# A nanobody against an Erwiniaceae DUF2622 protein

The target was a DUF2622 domain-containing protein from Erwiniaceae, and the sequence used may represent just one domain of it. The binder was a nanobody (VHH) of 113 residues.

Target sequence: MADFTVRVELHDATSQDYENLHQVMTSSGFQRSIISTEGIRYNLPEAEYDFSSESLGLESVLDKAIALVNSITNNRSIFITQSKGRMWVGLKKSA

Starting nanobody: DVQLVESGGGLVQPGGSLRLSCAASESLSRINNLAWYRQGPGEQRELVAVITSSGSTVYADSVKGRFTISRDNAKNMVYLLMSNLRPEDTAVYYCNRNVRSPWGQGTQVTVSS

Co-folded model of the target and the binder:
């Protein structure tokens, strides 16, 4: 099981564009939240996503993210990391 | 501007199959992203599938394994093959480059016994 963190910035975008982005990303398995080792779910920062796969590598996950984000706009930046661990401070618990 | 015209919708029983078509007014080789969206009764429009100019595809989790998007650049066509259809797939289906581009009329798919 590999874990990926994806950061998206839309340029010249409206709040509606970000709402559309969240919908397309979550519909394809890119979650806006992350689960702690104690089983508690926390909300990730704006336009940051968690994705897990047993089969896809870094480049394949990036290609997937590019296709999804391009369905909103081509004027964007996407950054992806394959994580070996995640830690945080100040994230809010999901409802 | 590129015009995209959807067709191929209809009434089908649960478990059935249907192929939607999207005809483009100009060469698809100049269009990187093409996607199918759908909007059910009283619902917001949602992404169904995306295909890039290189042939890479992405599917919404709700249709993965049942729907297949493809493109034929020589014929300027994009297709959505829908298999094992369920009542919740009932919607108007739209083909578009992205959500900022003008929407077509769509094609109605109704899955009902």
């Amino acid at each position: 099981m590999a874990d990926f963190t994806v950061r998206v910035e839309l340029h010249d975008a409206t709040s509606q564009d970000y709402e559309n982005l969240h919908q397309v990303m979550t519909s394809s398995g890119f979650q806006r939240s992350i689960i702690s080792t104690e089983g508690i779910r926390y909300n990730l920062p704006e336009a940051e996503y968690d994705f897990s796969s047993e089969s896809l590598g870094l480049e394949s996950v990036l290609d997937k993210a590019i296709a999804l984000v391009n369905s909103i706009t081509n004027n964007r930046s996407i950054f992806i990391t394959q994580s070996k661990g995640r830690m945080w401070v100040g994230l809010k618990k999901s409802a | 501007d590129v015009q995209l015209v959807e067709s191929g919708g209809g009434l089908v029983q649960p478990g059935g199959s249907l192929r939607l078509s999207c005809a483009a007014s100009e060469s698809l080789s100049r269009i990187n992203n093409l996607a199918w969206y759908r909007q059910g009764p009283g619902e917001q429009r949602e992404l169904v599938a995306v295909i890039t100019s290189s042939g890479s595809t992405v599917y919404a989790d709700s249709v993965k394994g049942r729907f297949t998007i493809s493109r034929d650049n020589a014929k300027n066509m994009v297709y959505l093959l829908m298999s094992n259809l369920r009542p919740e797939d009932t919607a108007v289906y739209y083909c578009n480059r992205n959500v900022r581009s003008p929407w077509g009329q769509g094609t109605q798919v109704t899955v009902s016994s």

The site comprised two helical stretches of the target, from D17 to S28 and from S60 to I72, together with loop residues D12, A13, G29 and T73. It offered nonpolar side chains such as V24, A67, L68 and I72 among charged and polar ones.

Every structure and effect described here was computed, and none was measured. Each trial edited the best design so far, called the reference, and was compared with it. Numbering runs sequentially along each chain and follows no antibody scheme. All edits were in the binder.

## The CDR loops and the target's D17, S71 and I72

Trial 1, R100D, was predicted to impair binding severely. In the starting design, R100 of CDR3 formed a salt bridge with target D17 and lay against target T73, to which it also hydrogen-bonded. The variant could not be placed on the target with confidence. Aspartate probably both removed the bridge and brought a negative charge near D17.

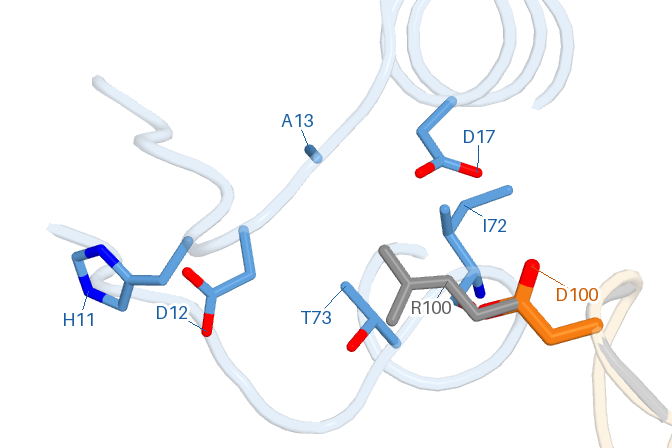
R100D on the reference pose near target D17 and T73, with the old side chain gray, the new one orange and target residues blue. Here and below, any dashes link polar atoms that lie close in one sampled model; the text follows the consensus of the predictions, so the two can differ.

In trial 2, R30G left predicted binding about the same. Neither arginine nor glycine at this CDR1 position kept a lasting contact with the target, so the side chain seemed dispensable. The edit was not retained.

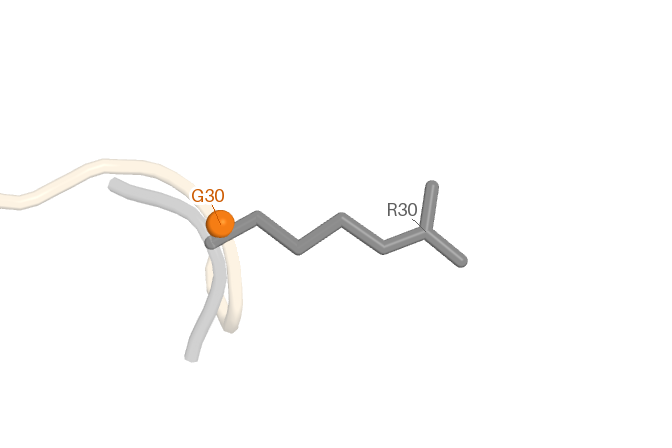
R30G, with no target residue near enough to be drawn.

Trial 3 brought R100T and a predicted loss. Threonine can hydrogen-bond, but it is short and neutral, and so could not reproduce arginine's salt bridge to target D17. No reliable complex emerged.

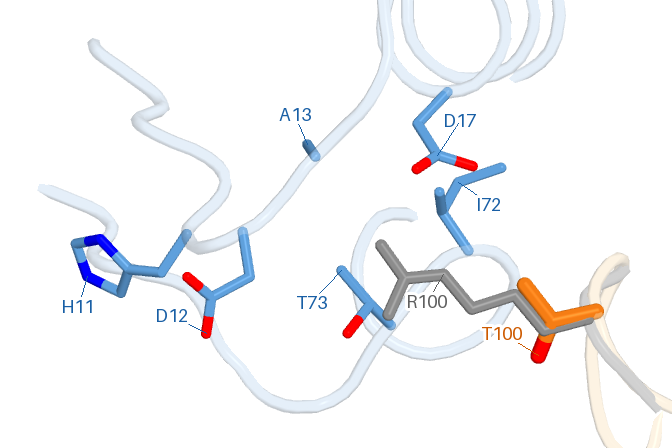
R100T on the reference pose, beside target D17, I72 and T73.

Trial 4 combined V50F and V99L, and the modelled interface deteriorated sharply. Binder V50 in CDR2 had rested on target A67. Binder V99 in CDR3 had touched target I72 and shared a backbone hydrogen bond with target S71. The larger side chains may have crowded these spots, but the variant's pose was uncertain and neither edit could be blamed individually.

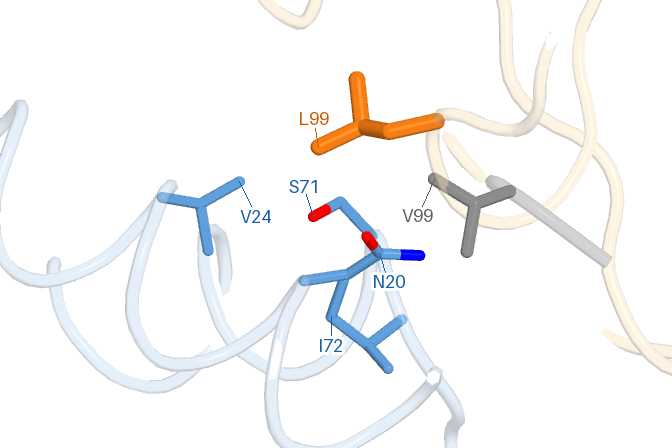
V99L among target N20, V24, S71 and I72.

N98Q, in trial 5, was predicted to be very harmful. The CDR3 asparagine had nestled against target S71 and I72, whereas the glutamine variant found no dependable placement. Both residues carry an amide, so the extra methylene was the likely problem, suggesting a closely fitted position.

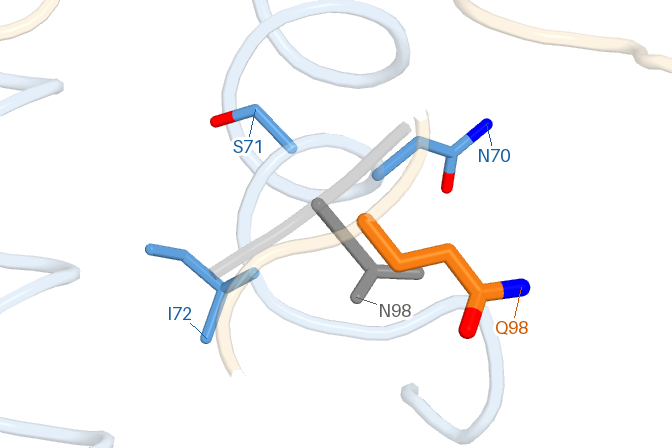
N98Q on the reference pose, next to target N70, S71 and I72.

Trial 6, R100Q, was predicted to impair binding. Glutamine kept some of arginine's length and could still donate hydrogen bonds, yet the binding arrangement became uncertain. As with aspartate and threonine, the missing positive charge opposite target D17 was a plausible cause.

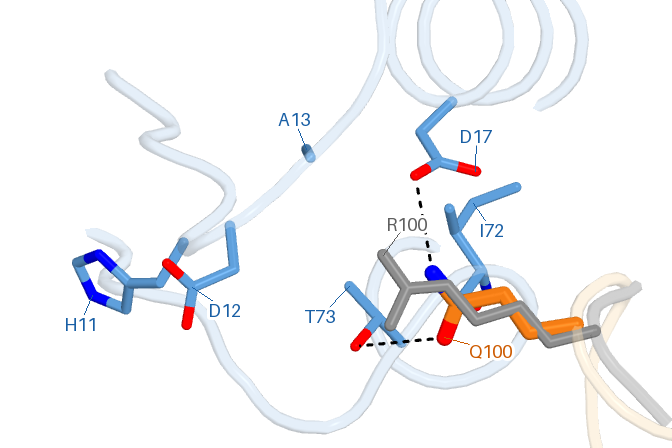
R100Q near target D12, D17 and T73.

With V99E, trial 7 gave a large predicted loss and no trustworthy pose. Glutamate could in principle keep the backbone bond to target S71, but it replaced the small hydrophobic group that met target I72. Partly burying a charge there was probably costly.

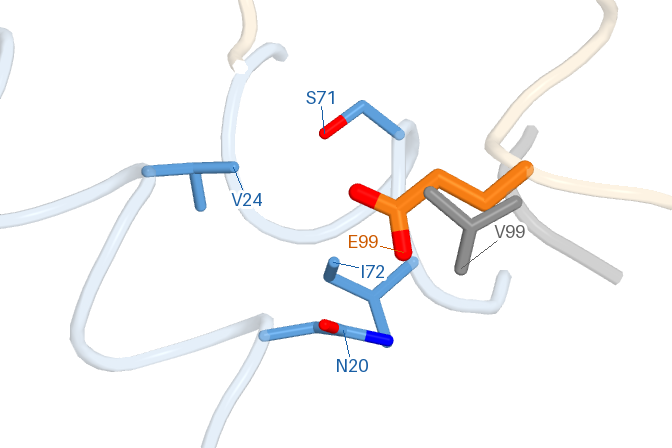
V99E on the reference pose, with target N20, V24, S71 and I72.

Trial 8 introduced N98Y, which was predicted to impair binding greatly. An aromatic ring took the place of the compact amide beside target S71 and I72, and the complex could no longer be modelled reliably. Together with N98Q, this suggested little room for a larger residue.

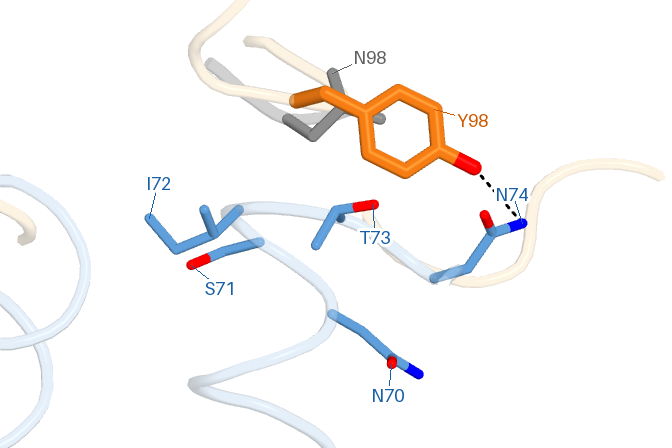
N98Y alongside target N70, S71, I72 and T73.

## Around the target's N70 and the edges of the site

In trial 9, N33L made the modelled interface deteriorate. Binder N33 in CDR1 had hydrogen-bonded to the backbone of target A67 while leaning on target N70. Leucine is similar in size, but its side chain cannot form hydrogen bonds. That may explain why the variant lacked a well-defined pose.

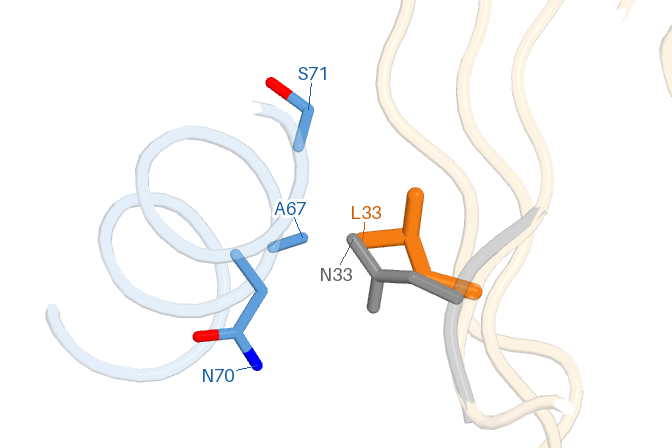
N33L beside target A67, N70 and S71.

R97T, the edit of trial 10, was predicted to be strongly harmful. Binder R97 in CDR3 had only grazed target N70 and S71, and the variant had no credible placement. Such faint contacts did not explain so large an effect.

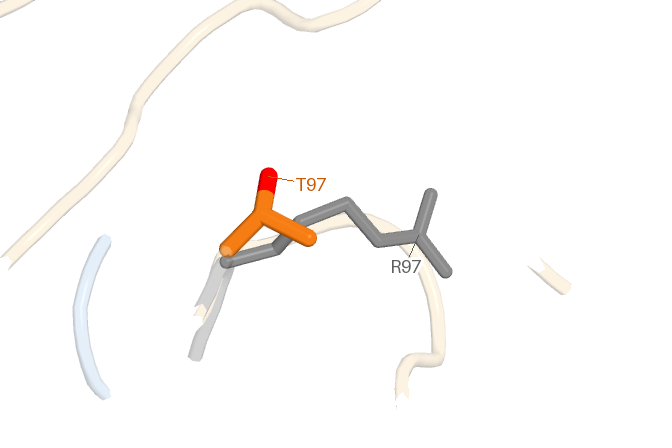
R97T on the reference pose, with no target residue within drawing range.

Trial 11, R97Q, was predicted to be harmless, though it offered no gain and was not kept. Glutamine brushed target N70 and S71 just as arginine had, so a positive charge appeared unnecessary here. One reading of both edits was that a long, flexible side chain supported the shape of CDR3 better than the short, β-branched threonine.

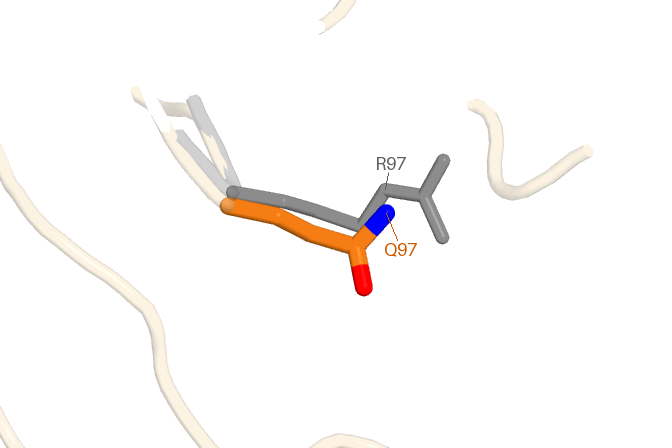
R97Q, with no target residue close enough to appear.

Trial 12 paired N98A with R100K, for a large predicted loss. Alanine trimmed the side chain that had met target S71 and I72. Lysine kept the positive charge that had paired with target D17, but lacked arginine's broad, hydrogen-bonding guanidinium group. The pose was unresolved, and with both edits present the trial could not show whether either was tolerable alone.

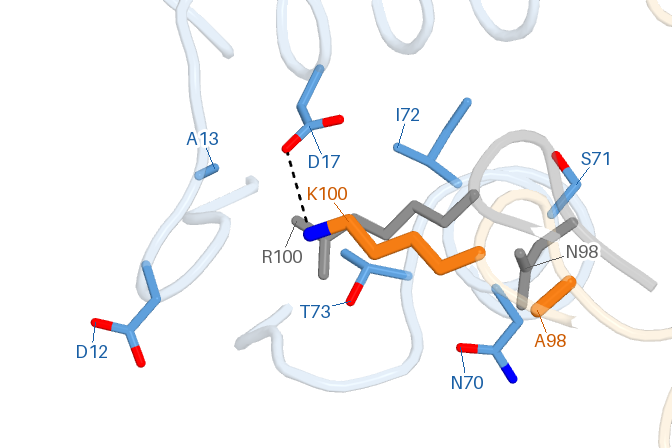
N98A and R100K near target D17, S71, I72 and T73.

Y59R and R100T, made together in trial 13, were predicted to impair binding. Binder Y59 in CDR2 had hydrogen-bonded through its backbone to target S28, while R100 had engaged target D17 and T73. No convincing complex was obtained. R100T alone had caused a comparable loss, so it may have accounted for this one. The starting design remained the reference.

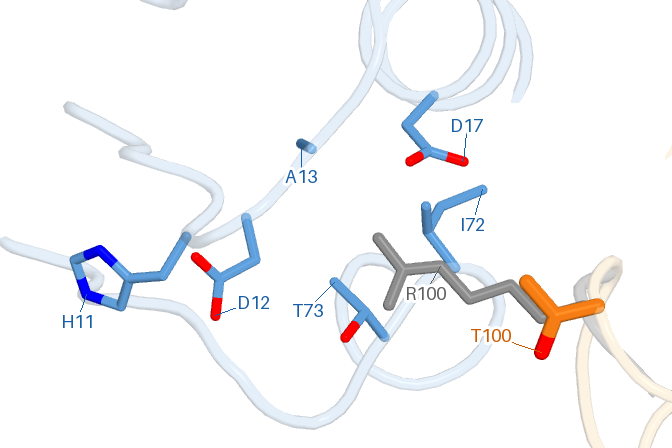
R100T on the reference pose, near target A13, D17 and T73.

## CDR2, CDR1 and the target's helices

Trial 14, V50I, was predicted to improve binding. Valine had contacted target A67, and isoleucine kept that contact while also reaching target L68. The added methylene probably filled spare room on this nonpolar patch while preserving valine's β-branched shape. The V50I design became the reference.

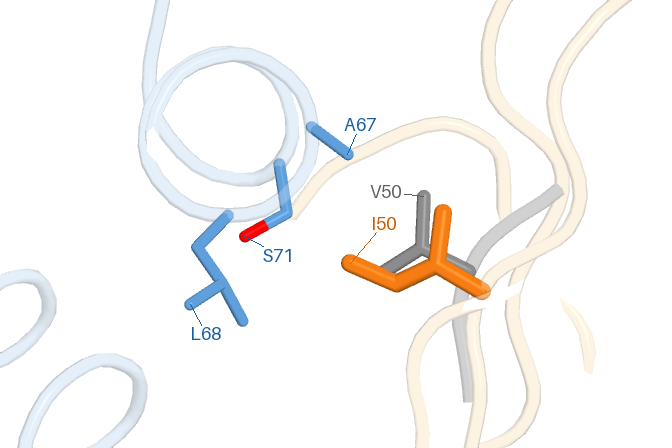
V50I facing target A67, L68 and S71.

In trial 15, Y59R alone made no appreciable difference to predicted binding. Arginine maintained the hydrogen bond to target S28, as expected for a bond made by the binder's backbone. This supported R100T as the source of the loss in trial 13, although the reference had since changed. Y59 stayed in place.

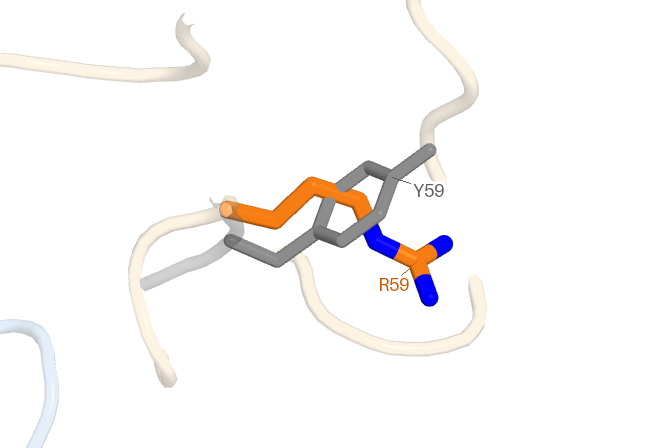
Y59R, with no target residue near enough to be shown.

With S56F in trial 16, the modelled interface improved. The CDR2 serine had made no persistent contact, whereas phenylalanine lay across target D63, K64 and A67. Its ring probably covered the alanine methyl and the aliphatic portions of the charged residues, extending the patch beside binder I50. S56F joined V50I in the reference.

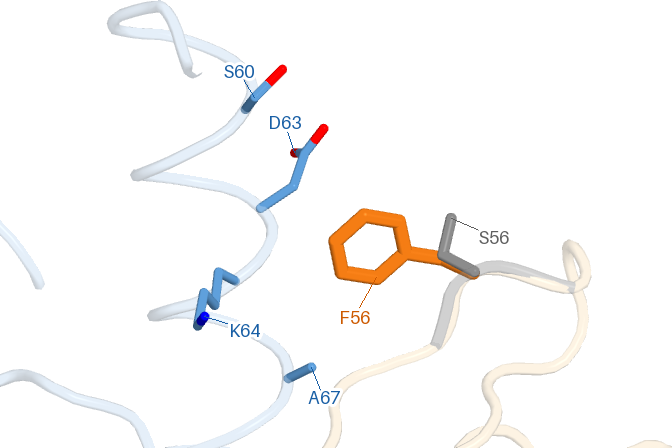
S56F against target S60, D63, K64 and A67.

Trial 17 combined S29A and R30G in CDR1 and yielded a predicted gain. Neither position held a stable contact with the target before or after the edits. Elsewhere, binder N33 regained a contact with target N70 seen in the starting design, and framework residue R45 gained a backbone hydrogen bond to target Q23. A change in loop shape or flexibility might have let the nanobody settle differently, but direct contacts did not explain the result. R30G alone had been neutral in an earlier reference, and S29A was never tried alone, so the credit went to the pair. Both were carried forward.

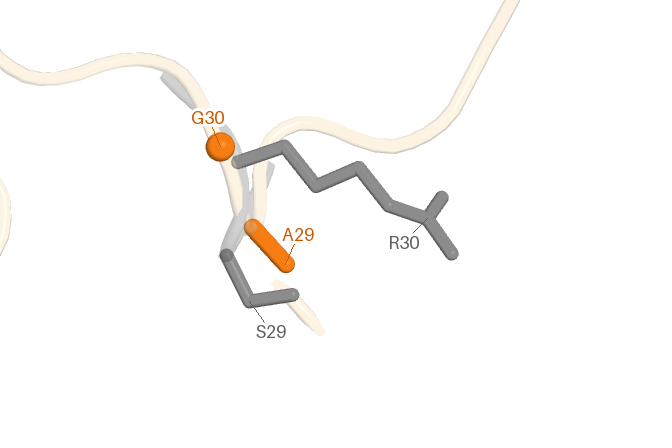
S29A and R30G, with no target residue in drawing range.

## The interface as a whole

The best design overall carried S29A, R30G, V50I and S56F. It was predicted to bind far better than the starting nanobody, although confidence in its modelled interface was only moderate.

Final nanobody: DVQLVESGGGLVQPGGSLRLSCAASESLAGINNLAWYRQGPGEQRELVAIITSSGFTVYADSVKGRFTISRDNAKNMVYLLMSNLRPEDTAVYYCNRNVRSPWGQGTQVTVSS

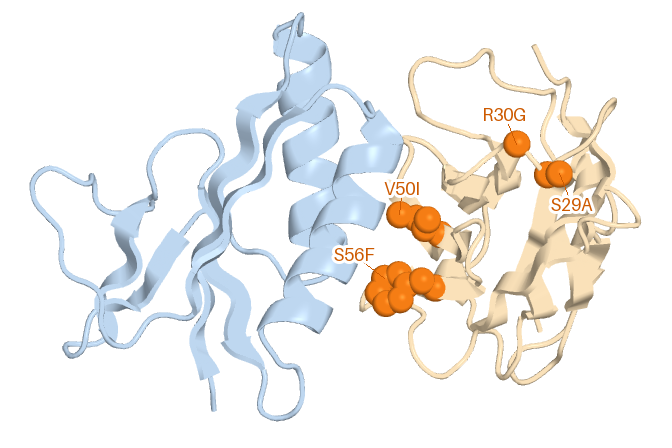
The whole final complex, with the target pale blue, the binder pale orange and the side chains that differ from the start as orange spheres.

The predictions favored keeping the binder's CDR3 contacts intact. That meant arginine at position 100 for target D17 and T73, a compact asparagine at 98 against target S71, and a small hydrophobic valine at 99 against target N20 and I72, with its backbone bonded to S71. In CDR1, they favored asparagine at 33, able to hydrogen-bond to the backbone of target A67.

On the target helix bearing D63, K64, A67 and L68, the predictions favored nonpolar coverage by binder I50 and F56, next to the unchanged V58. Binder R45, L47, Y59 and D61 engaged the target from Q23 to G29. Of these, only position 59 was varied, and it accepted arginine. Binder K64 remained close to target K64, a like-charge pairing that was never tested. Away from the contacts, alanine and glycine were favored together at binder positions 29 and 30.

The changes to avoid, by these predictions, were an acidic or neutral replacement at binder position 100, a larger side chain at 98, a negative charge at 99, a nonpolar replacement at 33 and threonine at 97. The pairs V50F with V99L and N98A with R100K were also disfavored.